The starting design is an 89-residue minibinder modelled against a T9SS sorting signal type C domain-containing protein from Elizabethkingia. All structures and outcomes here are computed predictions, and none has been checked by experiment.

Target sequence: MTPIGNYYVNLQVSDPRFKLKSVTIYAIIGKPIIKLDNINLSMVKLPTEQLKPGKYLIKYTLSNNINQVMQLIRE

Starting binder: SFKFELRPEYLFPVSDDEEGPLEIVIILRGDEILRLDLFKLKNGKVRLMLFAYRVDDNGEEVKEELMPPRDFDSEEEGYRAFDEVMDSL

The predicted pose of the binder on its target:
């Protein structure tokens, strides 16, 4: 039996020297669908419950302007 | 809720022998979250890792290793194995 119906994904920067500056979720074709800009937080809860099934990219930018991209698949 | 740790590439090895990520996929699958990682190692190899994040019968968040980490001699071999695992998920 599966005990949970809703999952939340929290992105956390573990290094105290840096904060999240922005997080953007794109549809796989590169169109932004969720933007969290002008943030200064060590952790952000992603609003993944809004996503239809499909493939997405998560781009995040740290306070030192380094950015990373991860793939997110909503099934 | 599940916490996914984000690290600046130039500031951390993920472990003592890791250099940094090449590809990370997070899969939201109803009763669990899967994470498939391909990482560059300091010794020049690449490592493929697959985890599941679940809530156990006691309501506690757990992280489970779904396969032993696999090391490959090149990025090309690593990405190929990555794609094979993705196809099996």
């Amino acid at each position: 039996m599966t005990p949970i119906g809703n999952y939340y994904v929290n992105l956390q920067v573990s290094d105290p020297r840096f904060k999240l500056k922005s997080v953007t979720i794109y549809a796989i074709i590169g169109k932004p669908i969720i933007k969290l800009d002008n943030i200064n937080l060590s952790m952000v809860k992603l609003p993944t419950e809004q996503l239809k099934p499909g493939k997405y990219l998560i781009k995040y930018t740290l306070s030192n302007n380094i950015n990373q991209v991860m793939q997110l698949i909503r099934e | 809720s599940f916490k996914f740790e984000l690290r600046p590439e130039y500031l951390f090895p993920v472990s003592d022998d890791e250099e940094g990520p090449l590809e990370i996929v997070i899969i939201l699958r109803g009763d669990e979250i899967l994470r498939l990682d391909l990482f560059k190692l300091k010794n020049g190899k690449v490592r493929l890792m697959l985890f599941a994040y679940r809530v156990d019968d006691n309501g506690e968040e757990v992280k489970e290793e779904l396969m032993p980490p696999r090391d490959f001699d090149s990025e090309e071999e690593g990405y190929r194995a990555f794609d094979e695992v993705m196809d099996s998920l």

The binder sits on the target through two strands. Its first strand makes backbone hydrogen bonds with target Y8, N10 and Q12, and its second does the same with Q71, I73 and E75. Between them, a binder loop rests on a largely hydrophobic patch that includes target L11, F18, L20, Y60 and L62. Each round mutates the working design, the best binder so far.

What follows from E to F at position 5 and L to V at position 28, one in each binder strand? Predicted affinity falls sharply. E5 had hydrogen-bonded to target S14, and L28 had rested against T48, L72 and R74. Phenylalanine cannot make that bond and valine has less reach, but the variant has no reliable pose, and neither mutation can be blamed alone.

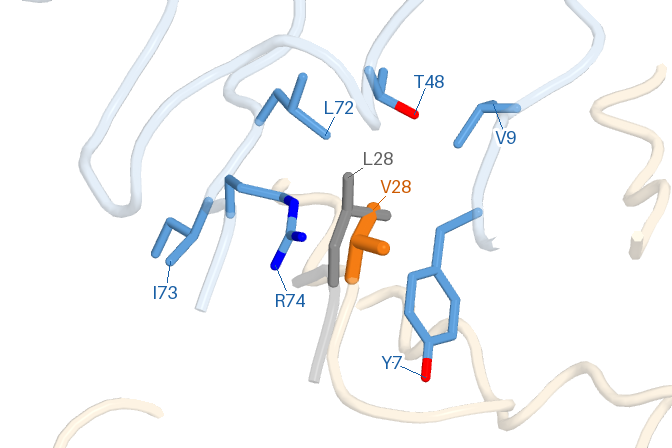
L to V at binder position 28 near target T48, L72 and R74, with the old side chain gray, the new one orange and target residues blue. In every panel, a dashed line is a polar contact in that particular model; the text counts only contacts that most of the models share.

How does L to Y at position 28 fare by itself? It is predicted to weaken binding. The model cannot place this variant with confidence, so the reason is an inference: the space bounded by target T48, L72 and R74 may suit a flexible aliphatic side chain better than a rigid ring.

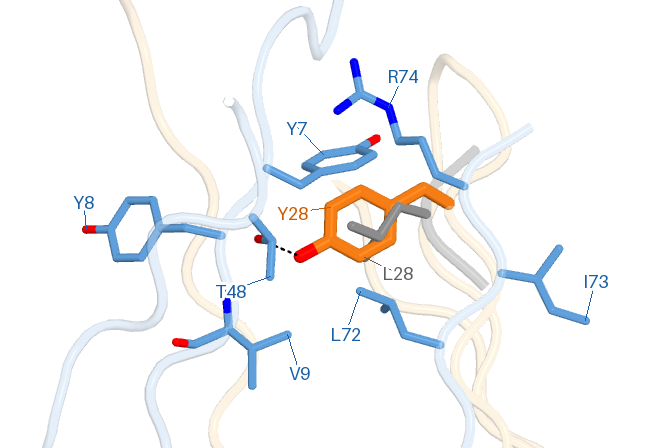
L to Y at binder position 28, with target Y7, T48, L72 and R74.

What about I to Y at position 26 together with L to W at position 28? The result is a large predicted loss, again with an uncertain pose. I26 had packed against target M70 and L72, the latter shared with L28. Two bulky rings could crowd this face of the strand, though their separate effects are unknown.

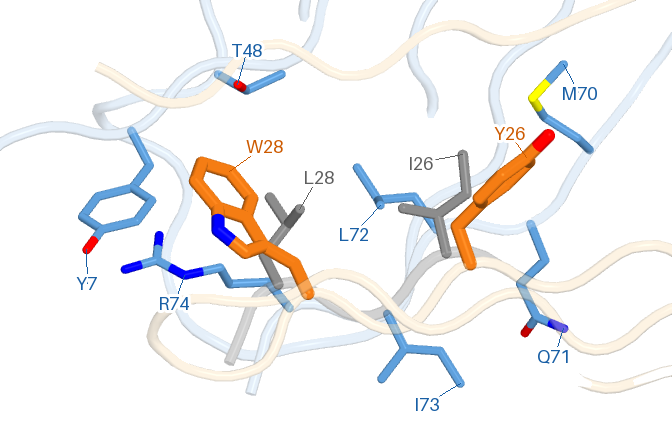
I to Y at binder position 26 and L to W at position 28, with target T48, M70, L72 and R74.

What does V to F at position 25, on the other face of that strand, do? The variant is far inferior by the score and has no dependable pose. V25 had lain against target Q71 and I73. Compact, beta-branched valine favors strand geometry and may fit between these neighbors as phenylalanine cannot.

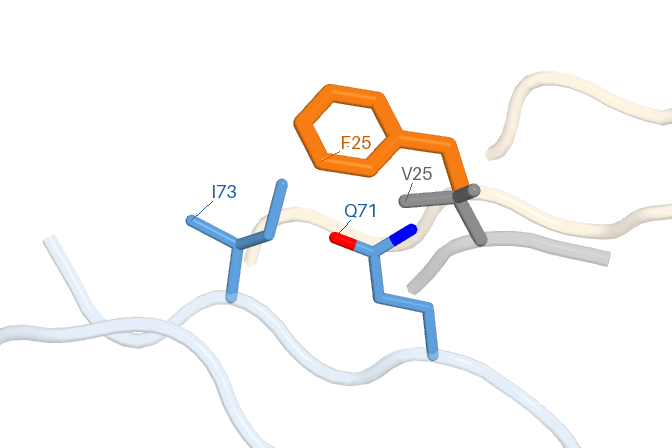
V to F at binder position 25, laid onto the earlier pose beside target Q71 and I73.

How does E to N at position 5 affect the design? Predicted affinity is about level, so the working design stays. The pose shifts, and N5 hydrogen-bonds to target N10 where E5 had reached S14. Binder K3 and F4 also gain contacts with target Y8, and binder L6 with V9. The S14 bond appears replaceable.

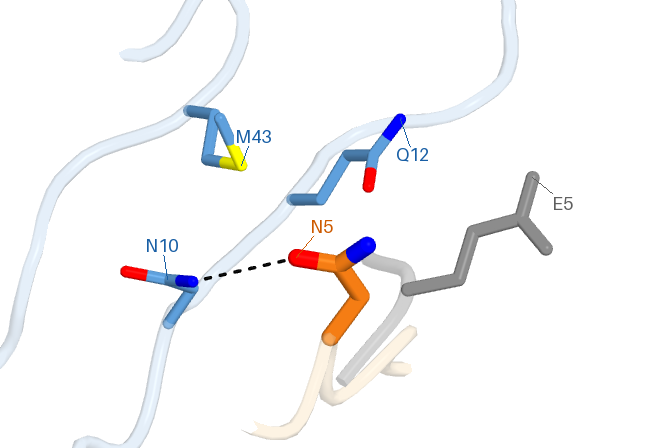
E to N at binder position 5, with the old binder laid onto the new pose near target N10, Q12 and M43.

Next, what comes of I to V at position 24, in the second strand? There is no clear predicted gain or loss, and the mutation is not kept. Valine preserves isoleucine's packing against target M70 and its backbone bond with Q71, although binder I33 loses touch with target Y7. The extra carbon of isoleucine seems to add little.

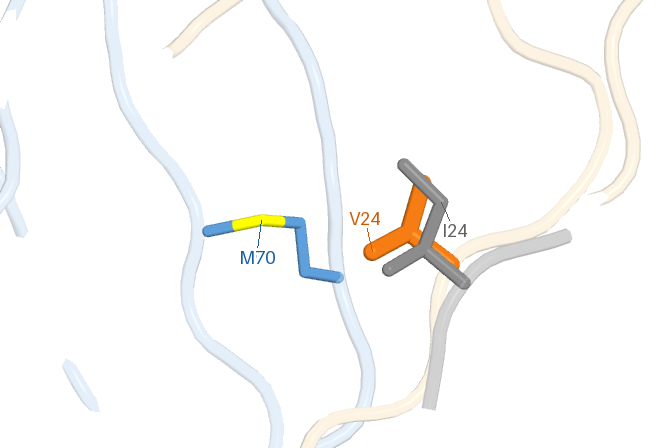
I to V at binder position 24, beside target M70.

What is the effect of R to F at position 29, further along the same strand? It is predicted to weaken binding greatly, and no convincing pose emerges. R29 had formed a salt bridge with target E75. An uncharged ring offers that carboxylate no partner, which plausibly contributes to the loss.

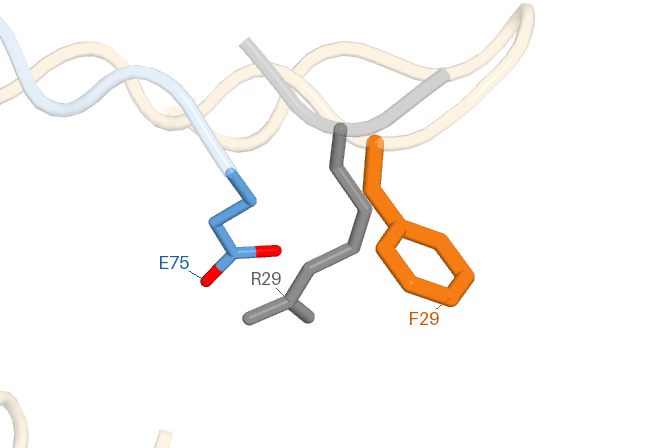
R to F at binder position 29, laid onto the earlier pose beside target E75.

Where does I to T at position 24 lead? Predicted affinity rises, and T24 enters the working design. Threonine keeps the same contacts with target M70 and Q71, so these do not explain the gain. Since similarly shaped valine made no difference, the hydroxyl may matter, though no new hydrogen bond to the target appears.

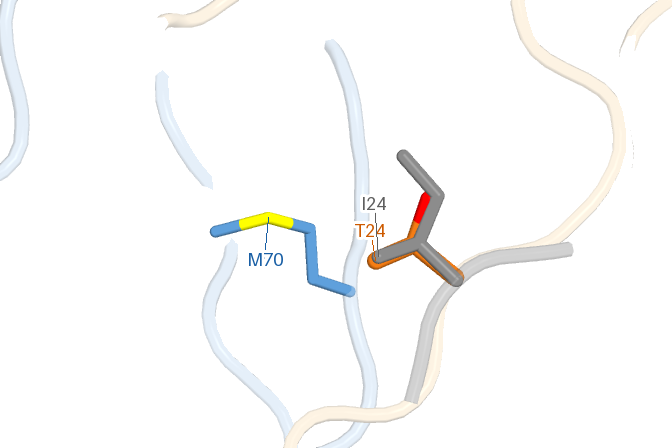
I to T at binder position 24, beside target M70.

How does V to H at position 25 compare? It is inferior by the score. The binder adopts a different pose, in which H25 leaves valine's partners, target Q71 and I73, to hydrogen-bond with N10 and Q12 and touch M43. Together with the phenylalanine result, this suggests that a ring here fits the original arrangement poorly.

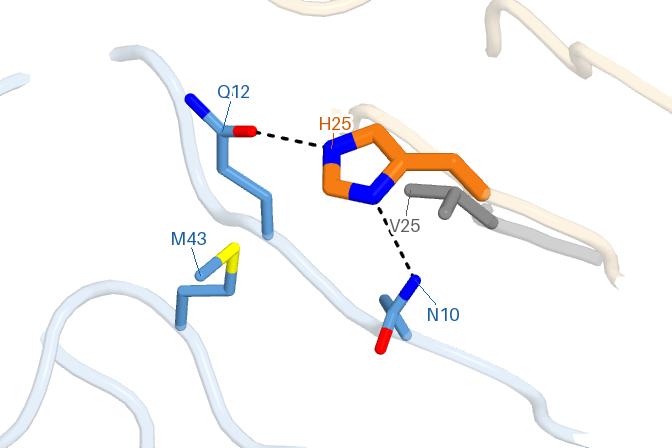
V to H at binder position 25, with the old binder laid onto the new pose near target N10, Q12 and M43.

What happens with E to Y at position 9, in the binder loop, plus I to M at position 26? The pair is predicted to strengthen binding, and both are carried forward. E9 had no stable target contact, whereas Y9 grazes Q68. M26 retains the backbone bonds and the packing on target L72, but gives up M70. Elsewhere, binder L6 gains target V13, while binder D31 and I33 lose target Y7. Methionine's flexibility or tyrosine's broad surface could help, but the credit cannot be divided.

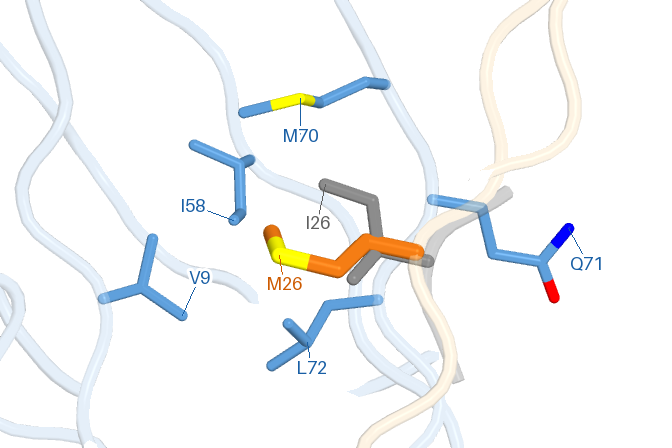
I to M at binder position 26, with target V9, M70, Q71 and L72.

What does T to Y at position 24 bring? It brings a predicted loss. Tyrosine keeps threonine's contacts with target M70 and Q71 and adds a hydrogen bond to Y60, while binder K3 and P8 gain target Q12 and F18. These additions do not account for the outcome; accommodating the ring may cost more than they return.

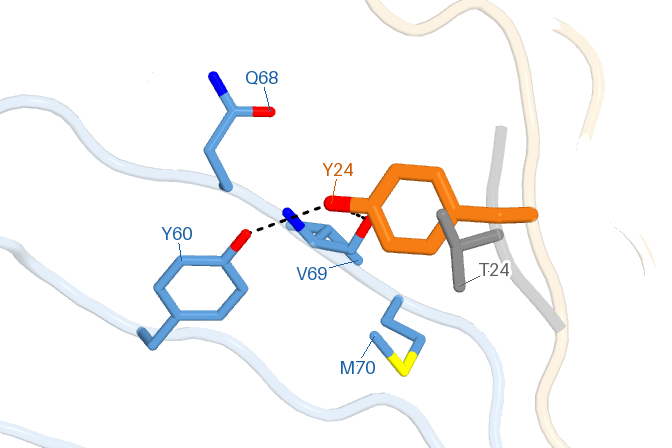
T to Y at binder position 24, with target Y60, Q68 and M70.

And T to F at position 24? Predicted affinity falls steeply. F24 still meets target M70 and Q71, but the pose shifts: binder F2 loses its backbone bond with target Y8, and binder L6 and P8 lose target L11 and L62. Phenylalanine has tyrosine's bulk without a hydroxyl to bond with Y60, which may be why it fares worse.

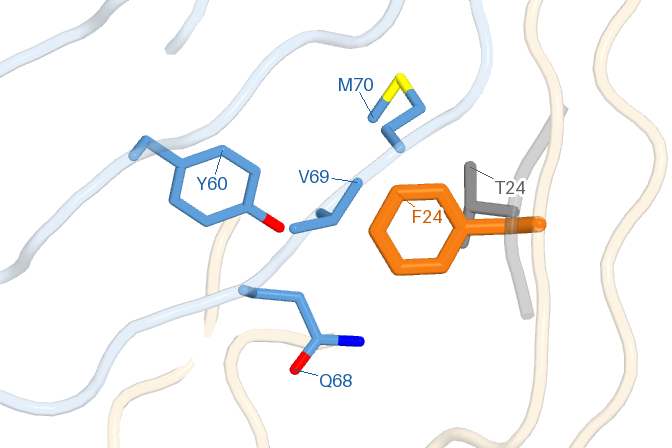
T to F at binder position 24, with target Y60, Q68 and M70.

What results from L to A at position 6, in the loop, combined with R to E at position 29? This variant is greatly inferior by the score, with its placement unresolved. L6 had nestled among target L11, Q12, V13, L20 and Y60, a space alanine is too small to fill. Glutamate replaces the salt-bridge partner of target E75 with a like charge. Either mutation, or both, could be responsible.

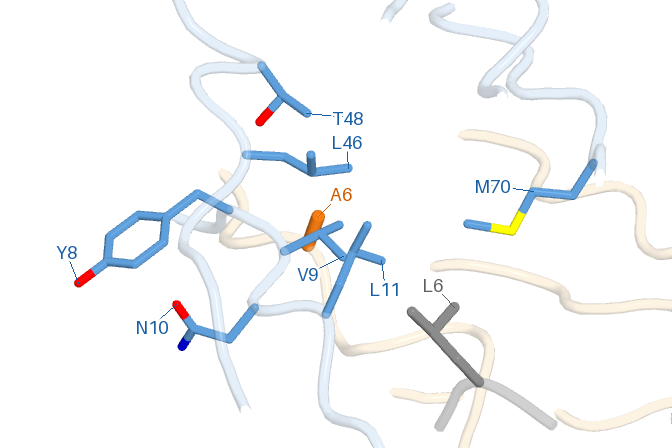
L to A at binder position 6, laid onto the earlier pose with target V9, L11 and M70 among the residues drawn.

How does L to F at position 6 perform? It is predicted to weaken binding. In a shifted pose, F6 lies against target Y7, away from leucine's hydrophobic patch, and its backbone bond moves from Q12 to N10. Binder F2 loses target Y7 and Y8, and new contacts form elsewhere. The ring may fit the patch badly enough that the first strand slides along the target.

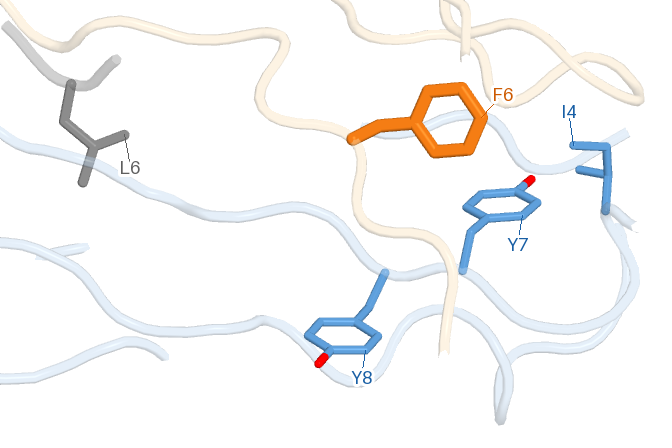
L to F at binder position 6, with the old binder laid onto the new pose near target I4, Y7 and Y8.

What about F to Y at position 4, in the first strand, alongside V to F at position 25? The predicted loss is large, and the pose is uncertain. F4 had packed against target V9, L11 and M70, nonpolar surroundings for an added hydroxyl. However, F25, replacing the valine beside target Q71 and I73, already gave a large loss alone, so little can be concluded about Y4.

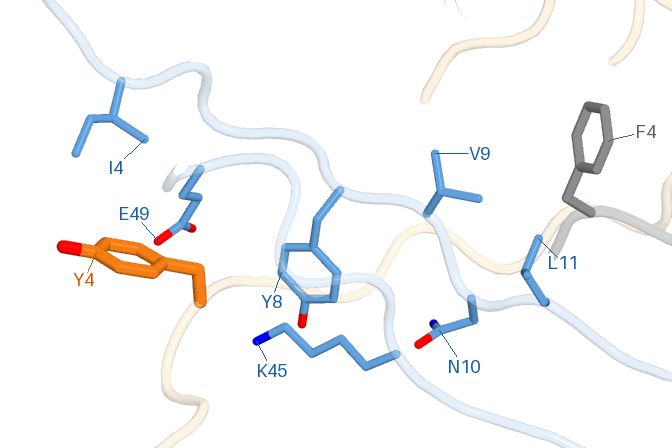
F to Y at binder position 4, laid onto the earlier pose near target Y8, V9, N10 and L11.

How does R to K at position 29 turn out? It is superior by the score and joins the working design. Lysine keeps the positive charge but only brushes target Y7 and E75, without arginine's salt bridge. Binder K3 gains target Q12, the backbone of binder R7 bonds to Q68, and binder P8 meets target F18 as binder F12 leaves it. The gain may come from these wider adjustments, with the charge still complementing E75 at a distance.

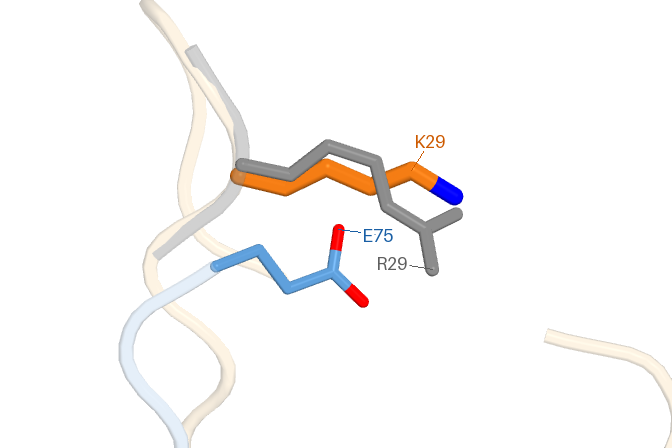
R to K at binder position 29, beside target E75.

The best design overall carries Y9, T24, M26 and K29. It is far superior to the start by the score, and its interface is modelled with confidence.

Final binder: SFKFELRPYYLFPVSDDEEGPLETVMILKGDEILRLDLFKLKNGKVRLMLFAYRVDDNGEEVKEELMPPRDFDSEEEGYRAFDEVMDSL

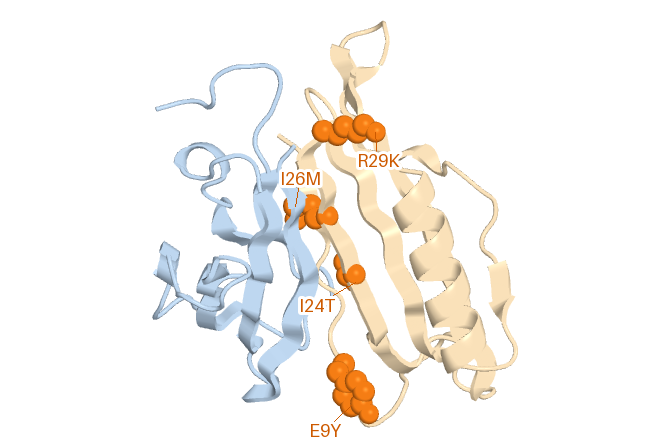
The whole final complex, with the target pale blue, the binder pale orange and side chains that differ from the start as orange spheres.

The predictions favor a binder that keeps both backbone pairings: positions 2, 4 and 6 with target Y8, N10 and Q12, and positions 24, 26 and 28 with target Q71, I73 and E75. Hydrophobic side chains support these pairings, with binder F4 on target L11 and M70, binder L6 in the patch around L11, L20 and Y60, and binder L28 against T48, L72 and R74. Leucine is preferred to the rings tried at both 6 and 28.

Position 24 does best with small, polar threonine beside target M70, and position 25 with compact valine beside Q71 and I73. Methionine at 26, reaching target L46 and L72 in the final model, and tyrosine at 9, against Q68, are supported only as a pair. Position 5 accepts either polar residue tried, while position 29 favors a positive charge near target E75, lysine above arginine. The main things the predictions advise against are rings at binder positions 6, 24, 25, 28 and 29, even where a ring offers a new hydrogen bond.